Fitting a helical minibinder to RuvA

A protein surface that mixes hydrophobic side chains with charges of both signs sets a binder two tasks at once. It has to cover the greasy parts closely enough to displace water, and it has to leave each nearby charge either a partner or a route to solvent. Such is the mostly helical site considered here on Helicobacter pylori RuvA, a subunit of the Holliday junction branch migration complex. All structures and binding effects below are model predictions, and experiments might show something different.

The target sequence: MIVGLIGVVEKISALEAHIEVQGVVYGVQVSMRTAALLQTGQKARLKILQVIKEDAHLLYGFLEESEKILFERLLKINGVGGRIALAILSSFSPNEFENIIATKEVKRLQQVPGIGKKLADKIMVDLIGFFIQDENRPARNEVFLALESLGFKSAEINPVLKTLKPHLSIEAAIKEALQQLRS

The starting design, a 68-residue minibinder: SPRRRRLLIRFFAILRRYADTGNDAGMTREVRALLRRYATPEEYREIMSIVEAFQGVRRVRRRRAAAQ

The binder meets RuvA with its first and third helices. On the target side, A146, L150, F152, I174, L178 and L181 supply the hydrophobic surface, E142, E156 and E171 the negative charges, and K175 and R182 the positive ones. Every residue numbered above 68 here belongs to the target. Each mutant is compared with its parent, the best design up to that point, beginning with the starting design.

Mutant 1. R16W, in helix 1, has a strongly negative predicted effect. The parent's arginine lies against the target's S149 and donates a hydrogen bond to it. With tryptophan there, the model cannot place the binder reliably, so the new contacts are unknown. A rigid double ring may be a poor substitute for a flexible chain that can bring its polar tip to a small serine.

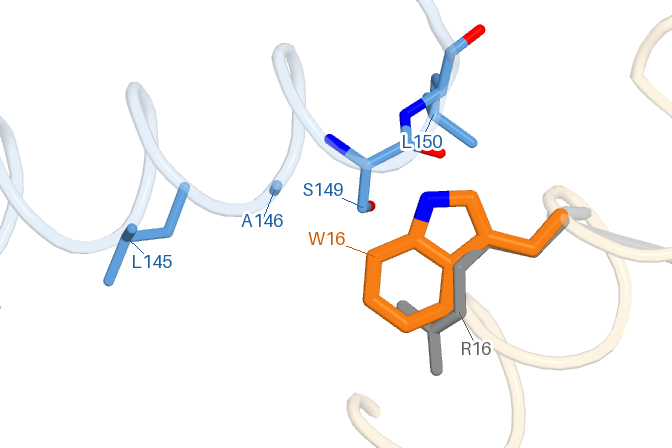
R16W overlaid on the parent's pose, with the old side chain in gray, the new one in orange, and target residues L145, A146, S149 and L150 in blue. These views use one predicted model apiece and draw its polar contacts as dashes; the text counts only contacts that most of the models share.

Mutant 2. R4N and R16N in helix 1, together with V57F in helix 3, are heavily disfavored by the calculation. In the parent, R4 forms a salt bridge with the target's E171, R16 bonds to S149, and V57 nestles among F152, L178, L181 and R182. Asparagine lacks arginine's charge and reach, while phenylalanine needs more room than valine. No dependable binding geometry emerges, and this mutant cannot show which mutation is responsible.

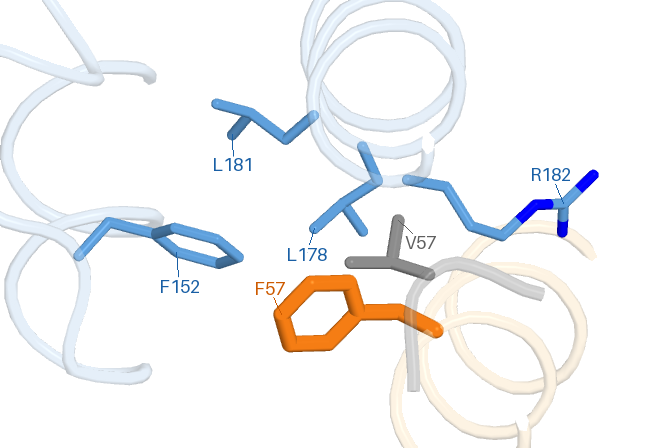
V57F with target residues F152, L178, L181 and R182.

Mutant 3. With R16Y, the binder is predicted to bind more weakly. Tyrosine's hydroxyl could in principle replace the arginine's hydrogen bond to the target's S149, but the modelled complex is too uncertain to say whether it does. The penalty is smaller than for tryptophan, though both results suggest that an aromatic ring suits this spot less well than a long, flexible cation.

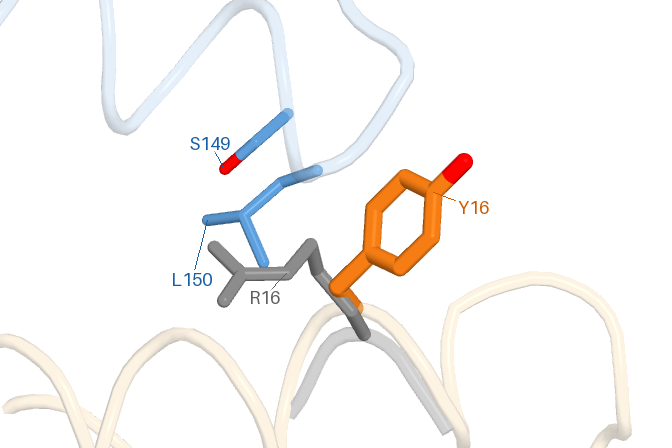
R16Y beside the target's S149 and L150.

Mutant 4. F12K in helix 1 comes with F54Y and R64Y in helix 3, and the predicted effect is large and negative. The parent's F12 covers the target's A146, L150 and I174, F54 covers L150, F152 and L178, and R64 hydrogen-bonds to the backbone of S183. The mutant has no well-defined position on RuvA. Pushing a charge and a hydroxyl onto hydrophobic surface is plausibly costly, as is losing the backbone bond, but these effects cannot be separated.

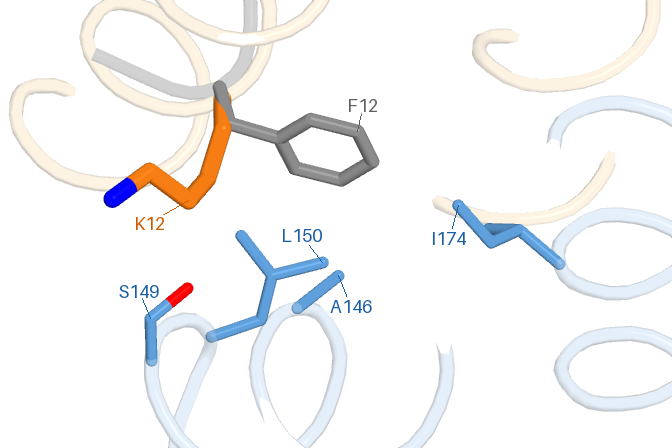
F12K superimposed on the parent's pose, with target residues A146, S149, L150 and I174.

Mutant 5. The calculation disfavors R61K, in helix 3. The arginine rests on the target's F152, forms a salt bridge with E156 and hydrogen-bonds to the backbone of L181. Lysine keeps the charge, yet the binder's placement becomes uncertain. Arginine's flat guanidinium group can lie against a ring while donating hydrogen bonds in several directions, a combination that lysine's amine probably cannot reproduce.

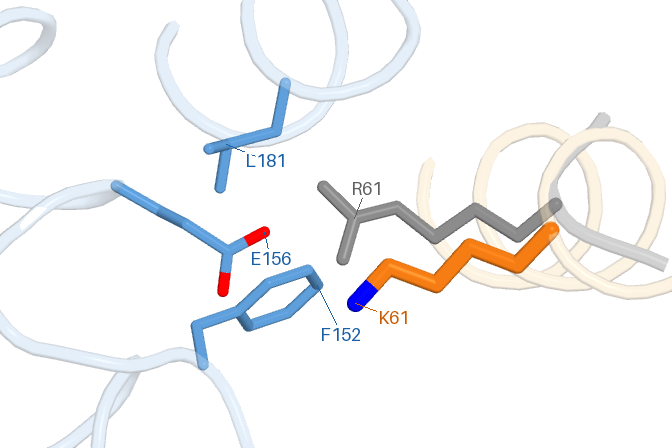
R61K with F152, E156 and L181 of the target.

Mutant 6. A53M, also in helix 3, weakens predicted binding. Alanine's methyl group sits directly against the target's L178, and the methionine version yields no trustworthy model of the complex. Where two helices approach this closely, a longer side chain may hold them apart, however hydrophobic it is.

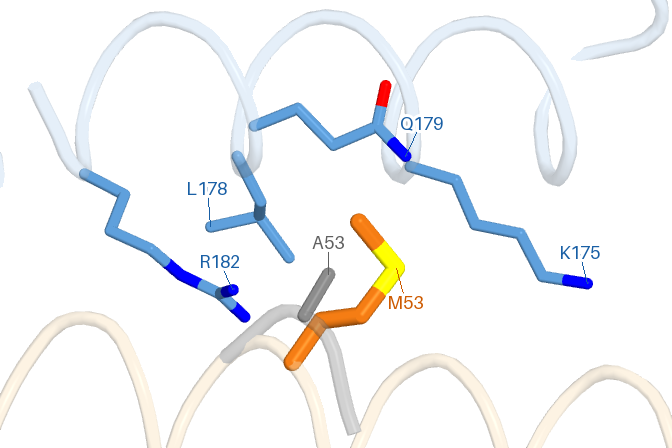
A53M and target residues K175, L178, Q179 and R182.

Mutant 7. The F54E mutant is predicted to bind far more weakly. The parent's ring lies on the target's L150, F152 and L178, and with glutamate in its place the model finds no settled arrangement. A carboxylate is expensive to strip of water, and these nonpolar side chains offer it no compensation. That cost probably adds to the loss of the ring's packing.

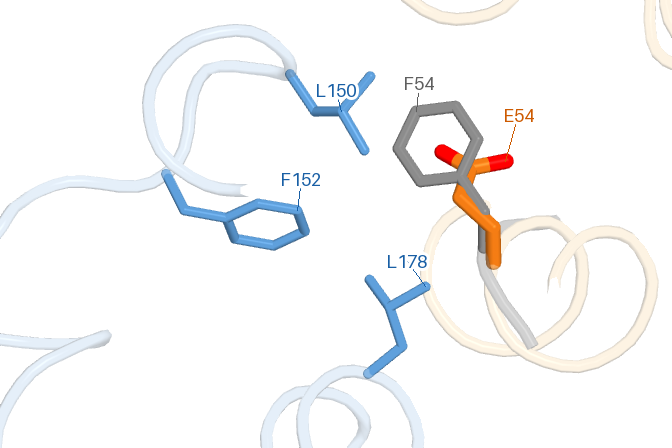
F54E laid onto the parent's pose, with target residues L150, F152 and L178.

Mutant 8. For I50L, in helix 3, the predicted effect is negative. I50 fits against the target's I174 and the neighboring E171 and K175, while leucine's contacts cannot be read with confidence. The two side chains are isomers, so shape is the likely issue. Isoleucine branches next to the backbone, and moving that branch outward by one carbon may spoil the fit.

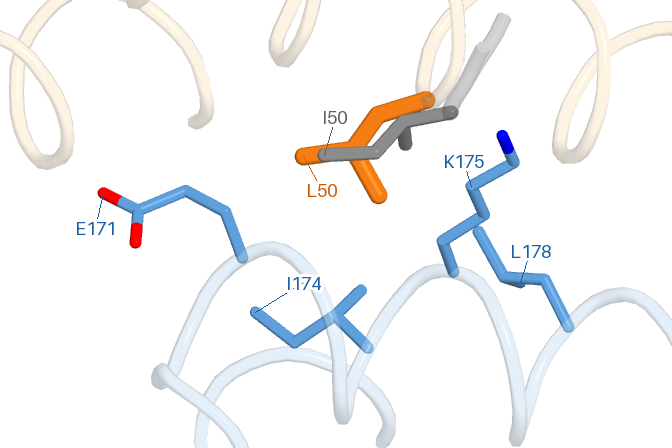
I50L among the target's E171, I174, K175 and L178.

Mutant 9. E46L, I50V and A53S, all in helix 3, are disfavored as a set by the calculation. E46L removes a negative charge close to the target's E171, I50V shortens the side chain that meets E171, I174 and K175, and A53S adds a hydroxyl beside L178. Poorer packing could outweigh any relief from repulsion, but the complex is ill-defined and no single mutation can be blamed.

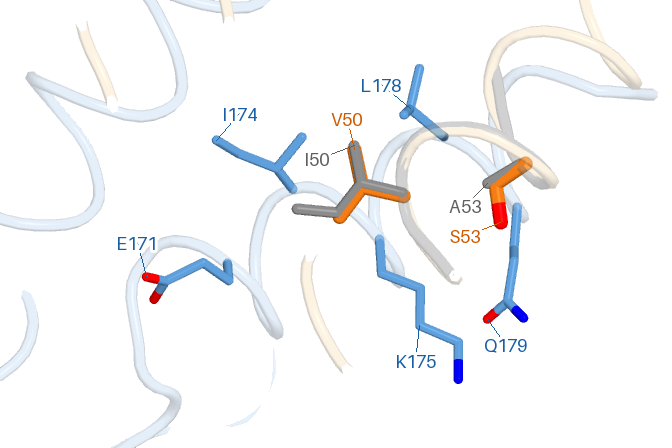
I50V and A53S with target residues E171, I174, K175, L178 and Q179.

Mutant 10. V57F on its own has a strongly negative predicted effect. Valine occupies a space bounded by the target's F152, L178, L181 and R182, and with phenylalanine the binder no longer docks convincingly. Crowding is the simplest explanation. This mutation would be enough to account for the large loss in mutant 2, although that does not show the asparagines there to be harmless.

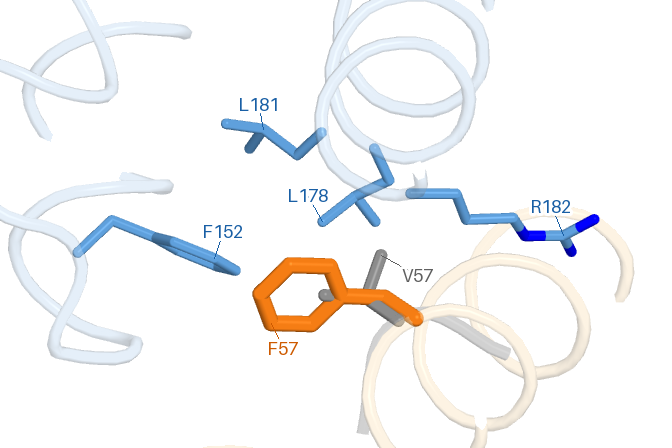
V57F amid the target's F152, L178, L181 and R182.

Mutant 11. F54I is sharply disfavored by the calculation. Isoleucine keeps the position hydrophobic, but no reliable structure shows it taking over the ring's contacts with the target's L150, F152 and L178. Greasiness alone seems insufficient, perhaps because a short, branched side chain cannot span the same surface as a flat ring.

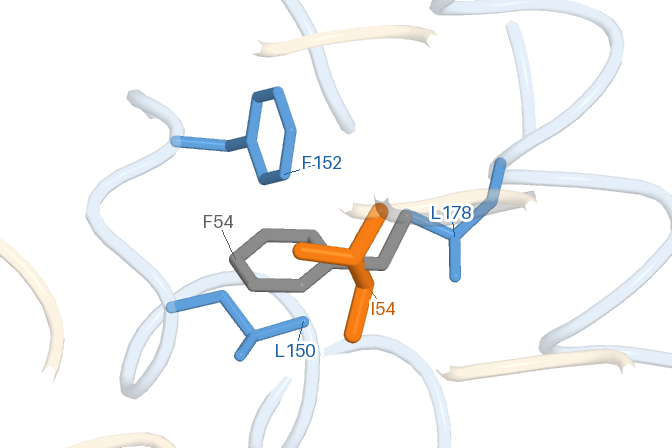
F54I facing target residues L150, F152 and L178.

Mutant 12. With L8H, in helix 1, the binder is predicted to bind more tightly. Leucine simply leans on the target's E171, whereas histidine keeps that contact and adds a hydrogen bond to it. The binder's E46 also comes to rest against E171. Giving the carboxylate a hydrogen-bond donor in place of a hydrocarbon neighbor is a reasonable explanation for the gain. L8H is carried forward, and this mutant becomes the parent.

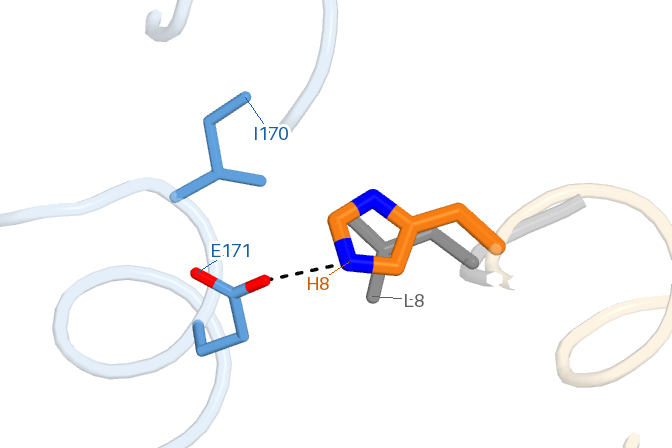
L8H next to I170 and E171 of the target.

Mutant 13. F54M makes predicted binding much weaker than that of the new parent. Methionine is nonpolar and flexible enough to adapt to many pockets, yet exchanging it for the ring that covers the target's L150, F152 and L178 leaves the binding mode unresolved. As with isoleucine, the likely missing ingredient is a broad, rigid aromatic face.

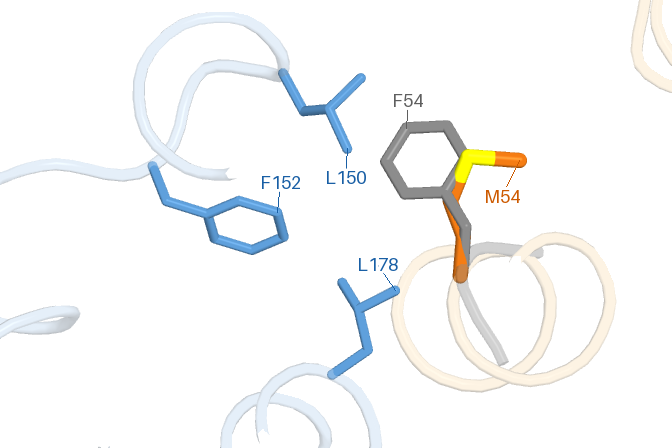
F54M overlaid on the parent's pose, near target residues L150, F152 and L178.

Mutant 14. The calculation favors F12L, in helix 1. Leucine keeps the contacts with the target's A146 and L150 but no longer reaches I174, and the binder's R16 now settles against L150. The smaller side chain may let helix 1 sit more comfortably, though the contacts alone do not clearly explain the gain. The parent now carries L8H and F12L.

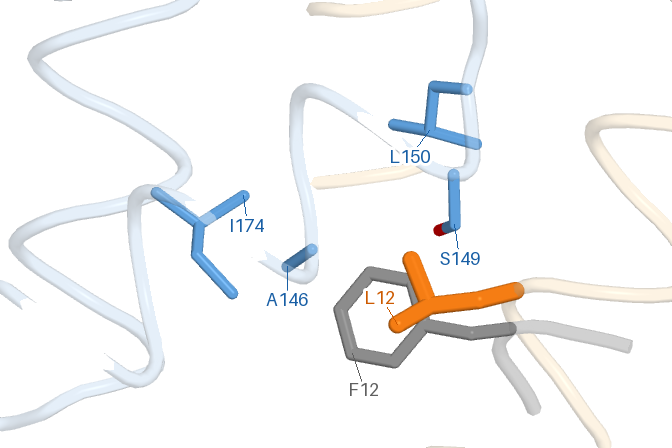
F12L with target residues A146, S149, L150 and I174.

Mutant 15. V60Y, toward the end of helix 3, has a negative predicted effect. Tyrosine lies against the target's R182 just as valine does, and the binder's H8 picks up a contact with I170. Nothing in these contacts accounts for the loss, a reminder that touching more of the target need not improve a design.

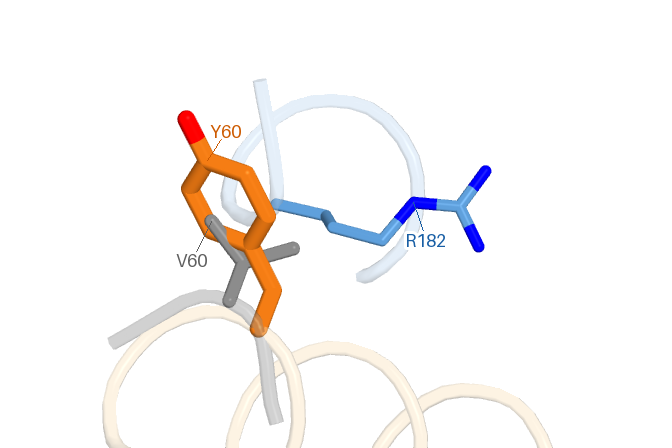
V60Y alongside the target's R182.

Mutant 16. F54S is predicted to bind far more weakly than the parent. Serine is small and polar, so it would probably leave a gap where the ring meets the target's L150, F152 and L178, and the model gives no credible placement for the binder. Charged, branched, flexible and small replacements at this position all carry a large predicted penalty.

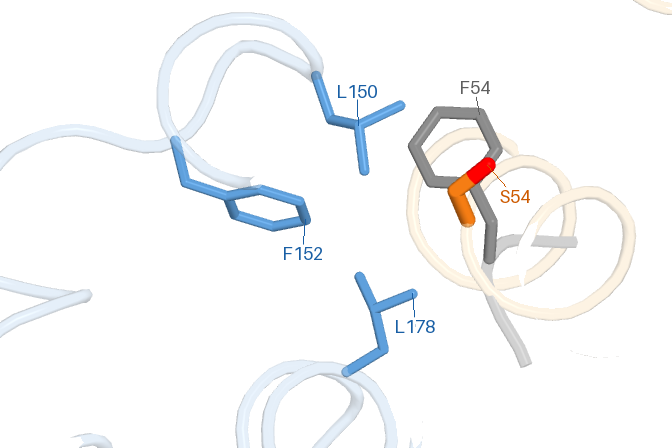
F54S with L150, F152 and L178 of the target.

Mutant 17. E46A, I47H and S49E arrive together in helix 3, and their predicted effect is positive. A46 still touches the target's E171 but no longer confronts it with a like charge. H47 also meets E171, whereas I47 has no consistent target contact, and E49 keeps serine's contact with K175 while adding a salt bridge. Elsewhere, the binder's R5 loses its salt bridge to E142, and H8 loses both its hydrogen bond and its packing with E171. Better charge matching plausibly outweighs these losses, though no one mutation can take the credit. All three join the parent.

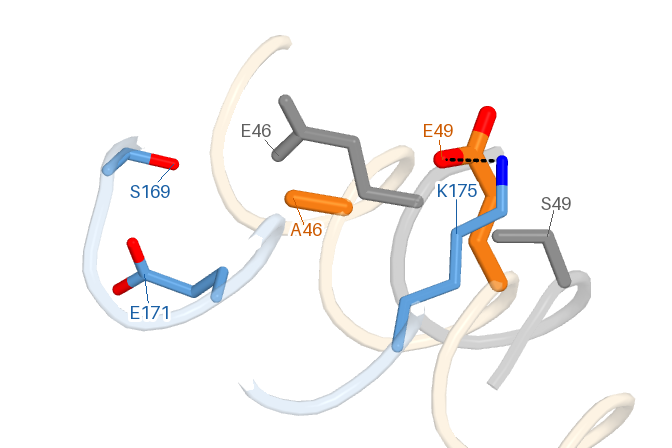
E46A and S49E with target residues S169, E171 and K175.

Mutant 18. R4E and R16H in helix 1, combined with V60L in helix 3, are strongly disfavored by the calculation. R4's salt bridge to the target's E171 disappears, and E4 finds no lasting partner. H16 hydrogen-bonds to the backbone of S149 in place of arginine's contact with L150, while L60 touches R182 as valine does. Reversing a charge near E171 is an obvious suspect, but the other mutations may contribute. The parent is retained.

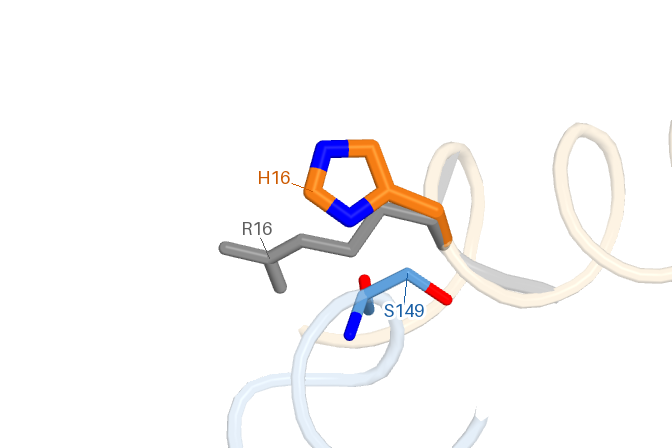
R16H beside the target's S149, with the parent laid onto the mutant's pose.

The best design of the series is mutant 17, which carries L8H, F12L, E46A, I47H and S49E. The calculation favors it over the starting design by a wide margin and models its interface with confidence.

Its sequence: SPRRRRLHIRFLAILRRYADTGNDAGMTREVRALLRRYATPEEYRAHMEIVEAFQGVRRVRRRRAAAQ

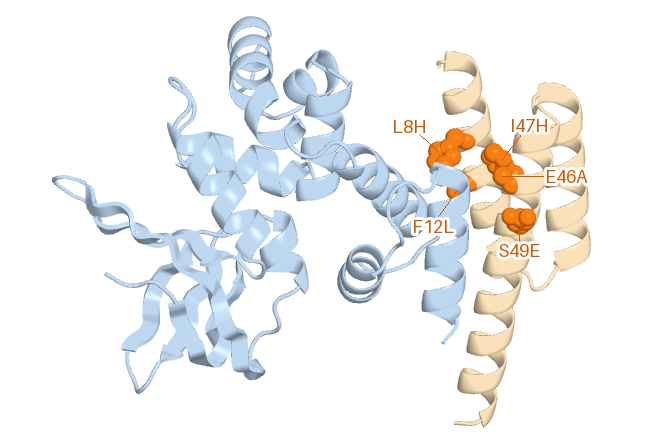
The whole final complex, with the target in pale blue, the binder in pale orange, and side chains that differ from the start as orange spheres.

Against this site, the predictions favor a closely fitted hydrophobic face on helix 3. The clearest preference is for phenylalanine at binder position 54, over the target's L150, F152 and L178. Around it, isoleucine at 50, alanine at 53 and valine at 57 and 60 each outperform the single replacements tried. On helix 1, leucines at 12 and 15 cover L150, and position 12 does better with leucine than with phenylalanine.

Among the polar positions, the predictions favor arginine at 16 over tryptophan or tyrosine, and arginine at 61, beside the target's F152 and E156, over lysine. They also favor a surface that complements the target's charges, with R4 and the non-acidic A46 and H47 around E171, and E49 opposite K175, although that evidence comes from combined mutations. Histidine at 8 is favored when introduced, but its bond to E171 is absent from the final model. The changes to avoid are removing the ring at 54, adding bulk at 53, 57 or 60, and probably placing a charge on the hydrophobic patch or an acidic side chain next to the target's E171.